Reading a designed interface: a minibinder on a Campylobacter HEAT repeat protein

The target was a HEAT repeat domain-containing protein from Campylobacter, shown here as a chain that may be only one domain of it. HEAT repeats are pairs of helices that stack side by side.

Target sequence: MDEFKTWLEEIKNGKRDDELNFADALGKSEFISYHYDLLFDKNLSDDLRLCLETKFKIHAKTGEDLLLEKLQNATDDEARAKILFMLGAESKFYKDEALKFAREFTKSNDDTLRQTALIVLG

The binder was an 87-residue minibinder made of four helices.

Starting binder sequence: KKKLKKILKILMKIIRIAAKNNISSSSSDSDDDIDKIKSLFGEIEGLLDEDDEELREILETAIENIGSNAYLYARFFYSKVVSLLDQ

This is the structural model for those sequences.
């Protein structure tokens, strides 16, 4: 854990420029909840958050279990959209559940969530 | 691998533009951004050779869907290139 926090601070301070490698290493780690929290850390660059999103799938079913739990309990439209895309576009284990949420979210007043739902439905 | 890293950088630019536009059907502010996305996909095409058959198919699909689904297809393309780099 501490090694990942040190690595992240070096990226944030410009001393390292290996965002995709960081996300890959974190995805191969057991620190799923830490990885998830970073997806929503507004102090991180958009590029780093995208790398972290892309590499979250390395956690496989355990990662998708967490994403489904978070989607079921989410009340924030930004969180709903991010999780729905990760489950609906890249899921191996919960595609049908993601489609159920997507059908519900097509009625949302939030443009990002509604558009994400439409993409997931195809 | 040097080619794939260049493609990733270009895809990141496409994804940023597509995310800004909310990928909605609204065309009021998106025409210049659609043209930018088309140009960036053109740069990616210039990096592919005849042996890149799967990537060409993904690229063609992404181009066909710029108007409504650019973000999803660009992100999918990004994930595929990352997977190839991880091999």
């Amino acid at each position: 854990m501490d090694e990942f926090k040190t690595w992240l601070e070096e990226i944030k301070n410009g001393k390292r420029d290996d965002e995709l490698n960081f996300a890959d290493a974190l995805g191969k780690s057991e620190f799923i909840s830490y990885h998830y929290d970073l997806l929503f850390d507004k102090n991180l660059s958009d590029d780093l958050r995208l790398c972290l999103e892309t590499k979250f799938k390395i956690h496989a079913k355990t990662g998708e279990d967490l994403l489904l739990e978070k989607l079921q309990n989410a009340t924030d439209d930004e969180a709903r959209a991010k999780i729905l895309f990760m489950l609906g576009a890249e899921s191996k284990f919960y595609k049908d559940e993601a489609l159920k949420f997507a059908r519900e979210f097509t009625k949302s007043n939030d443009d990002t969530l509604r558009q994400t739902a439409l993409i997931v439905l195809g | 691998k040097k080619k794939l890293k260049k493609i990733l950088k270009i895809l990141m630019k496409i994804i940023r533009i597509a995310a800004k536009n909310n990928i909605s059907s609204s065309s009021s502010d998106s025409d210049d951004d659609i043209d930018k996305i088309k140009s960036l996909f053109g740069e990616i095409e210039g990096l592919l050779d005849e042996d890149d058959e799967e990537l060409r198919e993904i690229l063609e699909t992404a181009i066909e869907n710029i108007g409504s689904n650019a973000y999803l297809y660009a992100r999918f393309f990004y994930s595929k290139v990352v997977s190839l780099l991880d091999q």

Every structure described here, and every gain, loss or lack of change, is a computational estimate, not a measurement.

The site on the target was mostly helical and mixed in character. Leu20, Leu50, Phe85 and Ile119 offered greasy surface, Asp46, Asp47, Glu53 and Glu90 supplied negative charge, and Lys55 and Lys57 supplied positive charge. The starting binder met it with helices 1 and 4. On helix 1, Met12 and Ile15 lay against the target's Leu50, and Arg16 formed a salt bridge with its Asp47. On helix 4, Tyr71, Leu72 and Arg75 covered Phe85, Tyr78 and Val82 reached Thr54, and Asp86 paired with Lys55. Swaps came in pairs, each pair tested on the incumbent, the best design so far.

The first candidate carried I23E on helix 1 and R75K on helix 4. Scored as a pair, the swaps were predicted to be beneficial, and the candidate became the incumbent. Ile23 had held no lasting contact, while Glu23 sat near the target's Asp46, a like charge. Lys75 still covered Leu50 and Phe85 and kept the salt bridge with Glu53, but lost the one with Glu90. These contacts don't explain the gain, and neither swap can be credited alone.

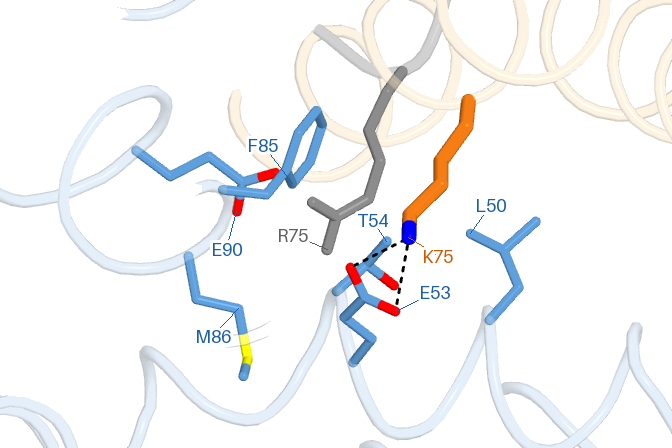
Close-up of R75K, with the old side chain in gray, the new one in orange and the target's Leu50, Glu53, Thr54, Phe85, Met86 and Glu90 in blue. Dashes in these pictures mark polar contacts in a single prediction; a bond that most other predictions lack is treated as absent in the text.

The next candidate combined M12Q and A19K, both on helix 1. With them, the modelled association with the target seemed to improve, and both swaps were kept. Met12 had touched Asp47 and Leu50; Gln12 kept only Asp47. Ala19 had just grazed Asp46, whereas Lys19 lay against it. A positive side chain beside an acidic residue is a plausible reason for the gain, though the two swaps were not separated.

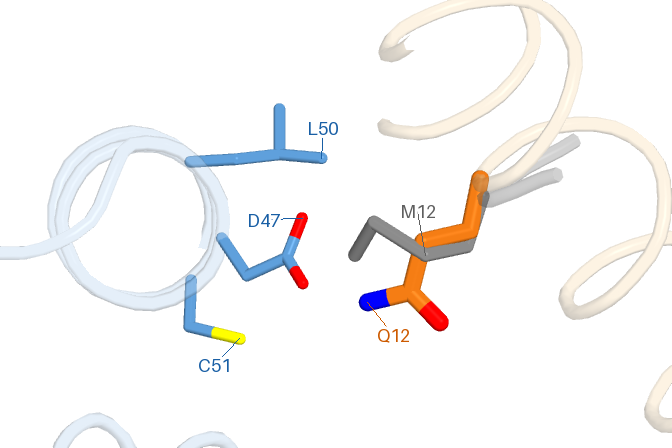
Close-up of M12Q, with the target's Asp47, Leu50 and Cys51.

Then came S24K, in the loop after helix 1, and F76L, on helix 4. The interface was predicted to be plausibly more stable than the incumbent's, so this candidate took its place. Neither Ser24 nor Lys24 made a lasting contact. Phe76 had rested on the target's Ala89, while Leu76 rested on Phe85. Perhaps the smaller greasy side chain suited that spot better, but the pair was tested only together.

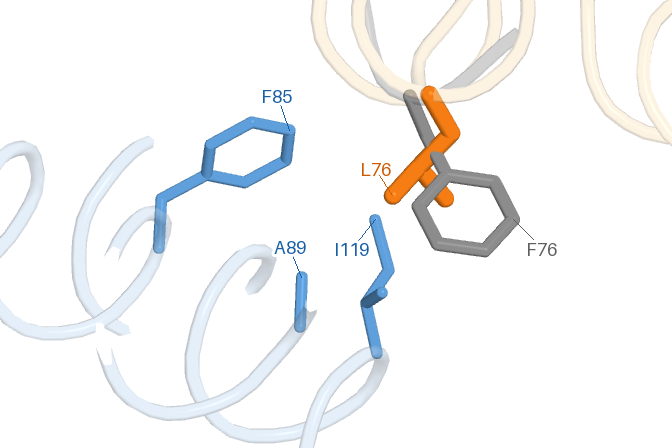
Close-up of F76L, with the target's Phe85, Ala89 and Ile119.

Another candidate paired N69G with S83D, both on helix 4. Placed in the incumbent, the pair seemed inconsequential for predicted binding, and the incumbent stayed. Asn69 had lain against the target's Gln115, and Gly69, with no side chain, lost that contact. Ser83 had only brushed Lys57, and Asp83 formed a salt bridge with it. Whether a loss and a gain cancelled, or neither mattered, the contacts can't say.

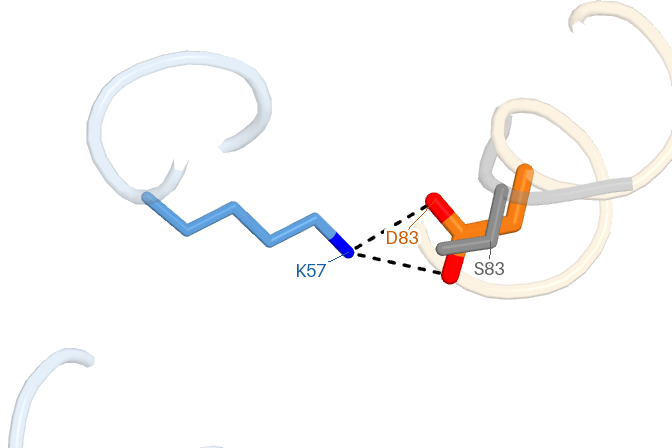
Close-up of S83D, with the target's Lys57.

R16A on helix 1 and K75V on helix 4 were tried next. The binding call was a prediction of much weaker binding than the incumbent's, and neither swap was kept. Arg16 had bridged the target's Asp47, and Ala16 reached nothing. Lys75 had bridged Glu53 while covering Phe85; Val75 covered Phe85 and Leu50 but had no charge to offer. Losing two positive charges opposite two acidic residues probably explains much of the drop.

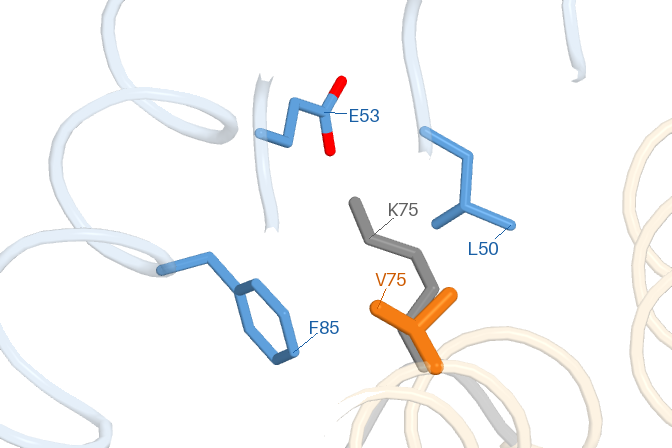
Close-up of K75V, with the target's Leu50, Glu53 and Phe85.

The following candidate brought L72D and Y78F, both on helix 4. With the incumbent as the baseline, the pair was predicted to raise affinity for the target, and it was carried forward. Leu72 had lain against Phe85, Gln115, Thr116 and Ile119. Asp72 gave up Gln115 but added a hydrogen bond to Thr116. Phe78 kept Tyr78's contacts with Leu50 and Thr54. Elsewhere, Asn69's side chain gained a hydrogen bond to the backbone of Gln115. A polar group beside Thr116 may have helped, but Y78F came with it.

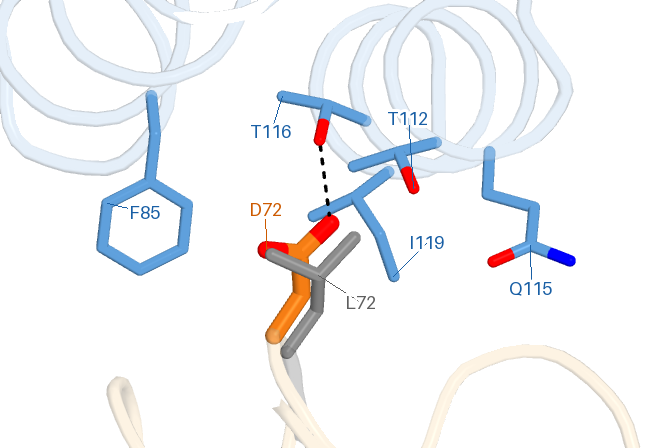
Close-up of L72D, with the target's Phe85, Thr112, Gln115, Thr116 and Ile119.

S27G on helix 2 and E60K on helix 3 formed the next pair. Scored together, they were predicted to be inconsequential, and the incumbent stayed. None of the four side chains involved, old or new, held a lasting contact with the target. Asn69's hydrogen bond to Gln115 disappeared from the model, yet the prediction hardly moved. Distance from the interface is the likeliest reason.

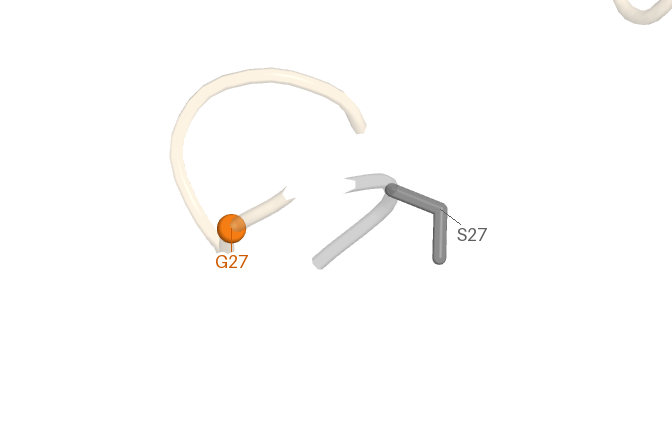
Close-up of S27G, with the old binder laid onto the new pose and no target residue near enough to be drawn.

Next came S68D, in the loop before helix 4, and K75L, on helix 4. With both in place, the modelled association seemed to deteriorate badly, and the incumbent stayed. Ser68 had only grazed the target's Gln115; at Asp68, the binder's backbone formed a hydrogen bond to it. Leu75 kept Phe85 but lost Leu50 and the salt bridge with Glu53. As with K75V, a greasy side chain had replaced a positive one opposite an acid, which may account for the loss.

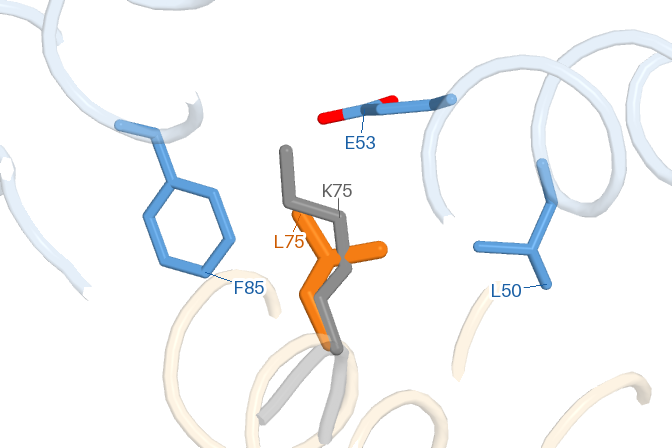
Close-up of K75L, with the target's Leu50, Glu53 and Phe85.

K5E on helix 1 was then paired with G67S in the loop before helix 4. The interface was predicted to be plausibly as stable as before, and neither swap was carried forward. Neither position touched the target before or after. Even reversing the charge at residue 5 made little predicted difference, probably because it lay away from the site.

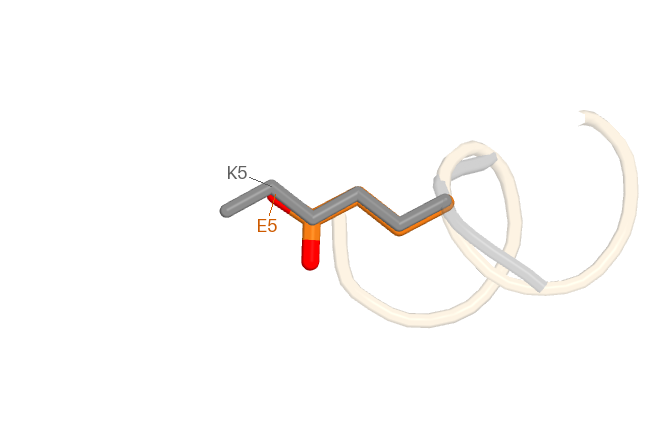
Close-up of K5E, with no target residue near enough to be drawn.

The next candidate joined E60K on helix 3 to S83D on helix 4, two swaps already seen in other pairs. In the incumbent, they again seemed inconsequential for predicted binding, so it stayed. Residue 60 remained out of contact. Ser83 had made no lasting contact, and Asp83 again bridged the target's Lys57. That bridge may be worth little here; opposite charges meeting at an interface need not add much.

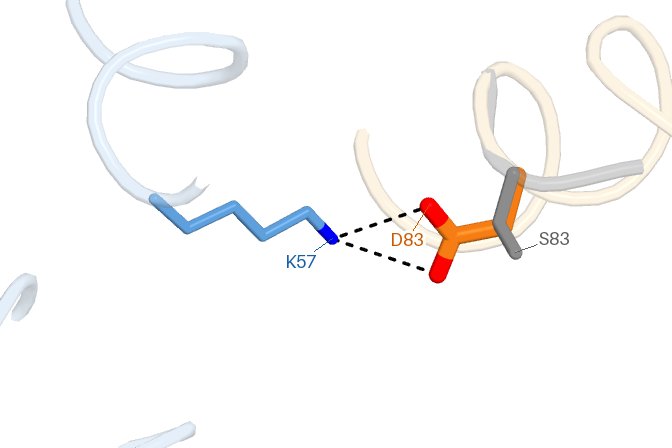
Close-up of S83D on the later incumbent, with the target's Lys57.

N22D on helix 1 came with D86E near the end of helix 4. The binding call was a prediction of weaker binding than the incumbent's, and the incumbent stayed. Asn22 had just brushed the target's Thr112, and Asp22 formed a hydrogen bond to it. Glu86 kept Asp86's salt bridge with Lys55 and its uneasy closeness to Asp24. Nothing in these contacts explains the loss.

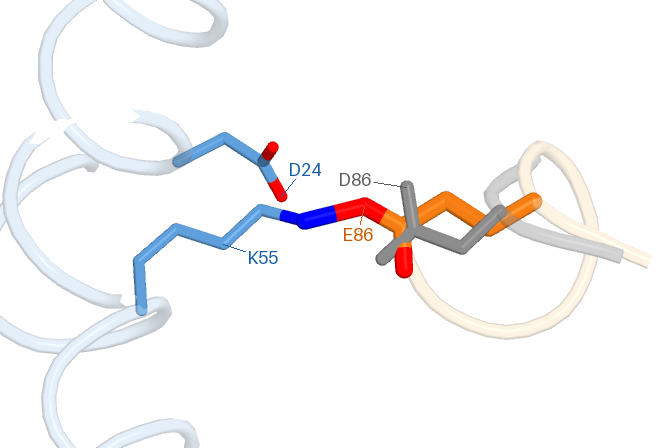
Close-up of D86E, with the target's Asp24 and Lys55.

R16Y on helix 1 and L76A on helix 4 followed. Against the incumbent, the pair was predicted to lower affinity for the target by a large margin, and it was dropped. Arg16's salt bridge with Asp47 vanished, and Tyr16 merely skimmed Asp46. Leu76 had rested on Phe85, which the much smaller Ala76 hardly reached. The lost charge pairing and the lost greasy bulk are both plausible causes.

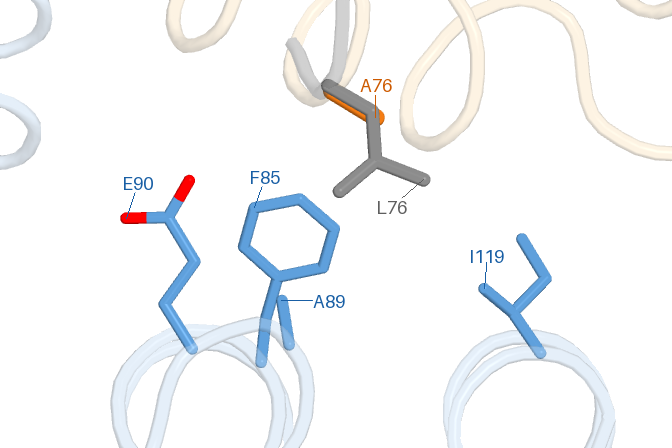
Close-up of L76A, with the target's Phe85, Ala89, Glu90 and Ile119.

Another candidate carried K19Y on helix 1 and D86W on helix 4. Scored together, the swaps were predicted to be strongly detrimental, and the incumbent stayed. Lys19 had bridged the target's Asp46, though near the like-charged Arg49, and Asp86 had bridged Lys55. The new complex had no placement reliable enough to read contacts from. Both swaps replaced a charged side chain with an uncharged aromatic one, so lost charge pairing is a reasonable guess.

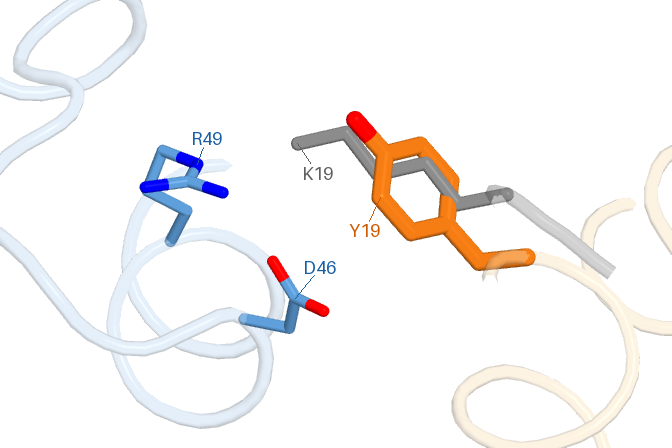
Close-up of K19Y, with the target's Asp46 and Arg49.

Q12I on helix 1 was next, together with L76A on helix 4. With these swaps, the modelled association seemed to deteriorate greatly, and the incumbent stayed. Gln12 had lain against Asp47; Ile12 only grazed Asp47 and Leu50. Ala76 again hardly met Phe85. The loss of greasy bulk at 76 is a likely contributor, but Q12I's share is unknown.

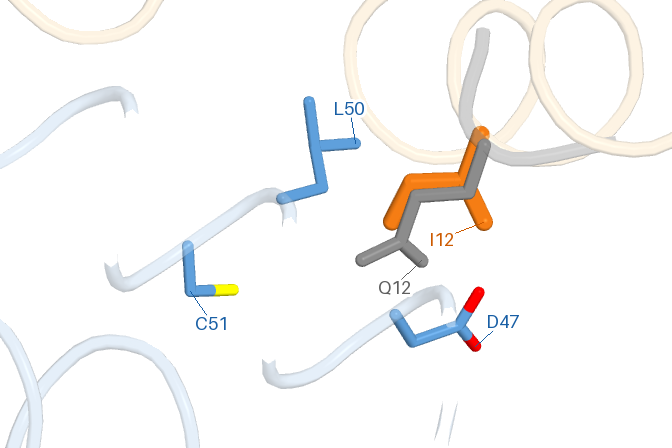
Close-up of Q12I, with the target's Asp47, Leu50 and Cys51.

Two neighbors on helix 4 changed next, through K75R and L76K. The interface was predicted to be plausibly far less stable, and neither swap was kept. Arg75 held the salt bridge with Glu53 and the contact with Phe85 but lost Leu50. Lys76 still lay against Phe85, yet it put a charge where a greasy side chain had been, which may have been costly.

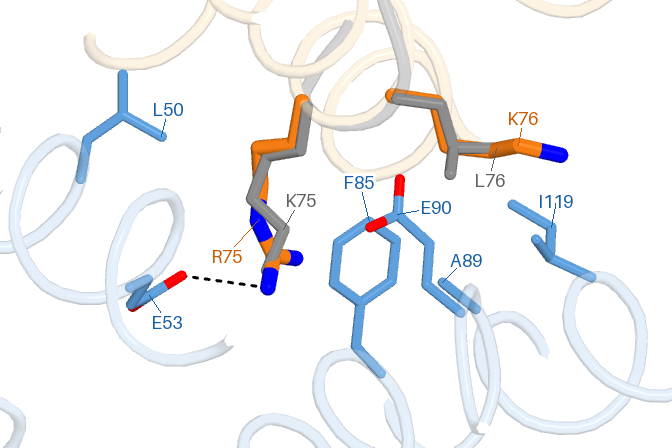
Close-up of K75R and L76K, with the target's Leu50, Glu53, Phe85, Ala89, Glu90 and Ile119.

Q12H on helix 1 and N69R on helix 4 made up the following candidate. In the incumbent, the pair seemed unfavorable to predicted binding, and it was not carried forward. His12 kept its contact with Asp47 and added a hydrogen bond. Arg69 still lay against Gln115 and Ile119, but its hydrogen bond no longer went to Gln115's backbone. The contacts look no poorer overall, so they don't explain the loss.

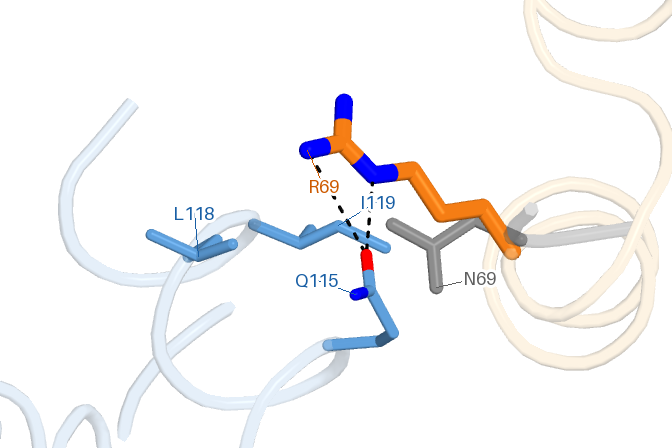
Close-up of N69R, with the target's Gln115, Leu118 and Ile119.

N69T and F78T, both on helix 4, came next. The binding call was a prediction of far weaker binding than the incumbent's, and the incumbent stayed. Asn69 had bonded to Gln115's backbone and touched Ile119, while Phe78 had covered Leu50 and Thr54. No trustworthy pose showed what replaced those contacts. Thr78 is smaller and less greasy than Phe78, a plausible cause, though N69T may have contributed.

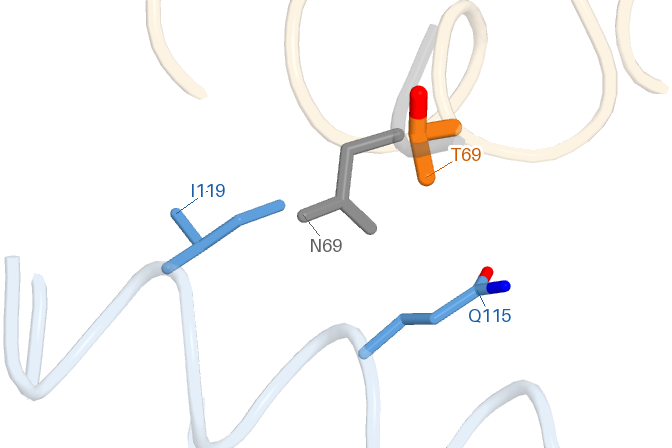
Close-up of N69T, with the target's Gln115 and Ile119.

N69Y was then combined with K75R, again on helix 4. With the incumbent as the baseline, the pair was predicted to lower affinity for the target, and the incumbent stayed. Tyr69 spread over Gln115, Leu118 and Ile119 but lost Asn69's hydrogen bond. Arg75 kept all of Lys75's contacts. The lost hydrogen bond may have mattered, but the two swaps can't be told apart.

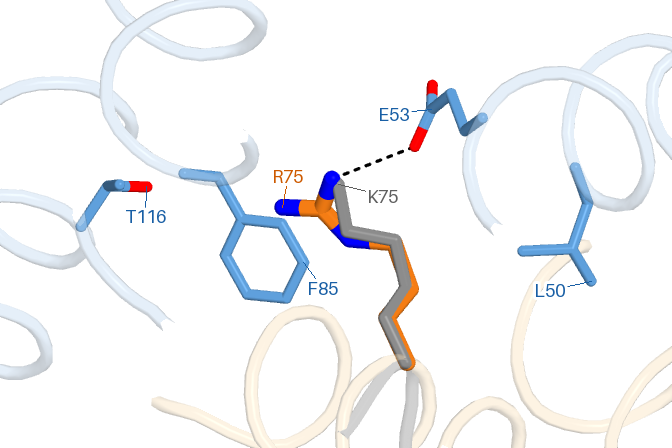
Close-up of K75R, with the target's Leu50, Glu53, Phe85 and Thr116.

R16A on helix 1 was tried again, this time with V82F on helix 4. Scored together, the swaps were predicted to be severely detrimental, and the incumbent stayed. Arg16 had bridged Asp47, and Val82 had sat against Leu20 and Thr54. The model gave no dependable view of the new contacts. Removing Arg16's charge is a likely part of the problem; the larger Phe82 may be another.

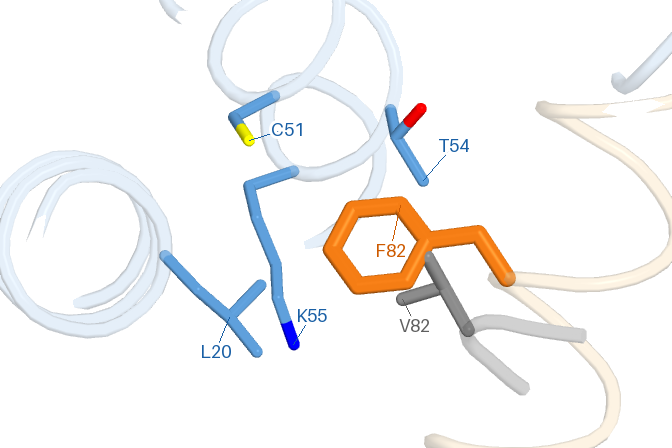
Close-up of V82F, with the target's Leu20, Cys51, Thr54 and Lys55.

The best design overall was therefore the incumbent set by L72D and Y78F. It also carried I23E, R75K, M12Q, A19K, S24K and F76L, and it was predicted to bind far better than the starting binder.

Final binder sequence: KKKLKKILKILQKIIRIAKKNNEKSSSSDSDDDIDKIKSLFGEIEGLLDEDDEELREILETAIENIGSNAYDYAKLFFSKVVSLLDQ

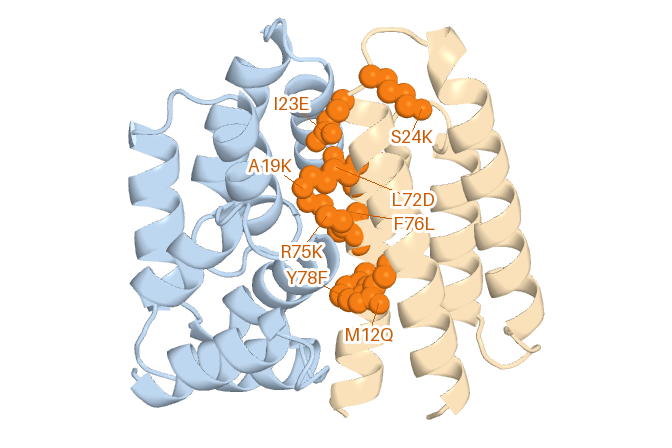
The whole final complex, with the target in pale blue, the binder in pale orange and the side chains that differ from the start as orange spheres.

What does this target want from a binder? The predictions favor two helices that match its alternation of acidic and greasy surface. On helix 1, they favor a positive side chain at 16, facing Asp47: every candidate that removed Arg16 fell far behind, though always with a second swap. Lys19, near Asp46, and Gln12, beside Asp47, also belong to the best design, with their separate worth less certain.

On helix 4, position 75 seems to need a positive charge for Glu53 on a chain long enough to cover Phe85. Both greasy replacements did far worse in their pairs, and Arg, despite similar contacts, never appeared in a better candidate once Lys was there. Position 76 favors Leu against Phe85; Ala and Lys both accompanied large losses. Position 78 favors a large aromatic side chain over Leu50 and Thr54, and 72 appears to suit Asp near Thr116. Asn69, Val82 and Asp86 are best left alone, although Gly69 cost nothing noticeable in its pair.

The main things to avoid are stripping positive charge from 16 or 75 and shrinking or charging the side chain at 76. An added salt bridge is no guarantee either, since S83D changed little in both pairs. Swaps at 5, 27, 60 and 67, away from the target, made no clear predicted difference.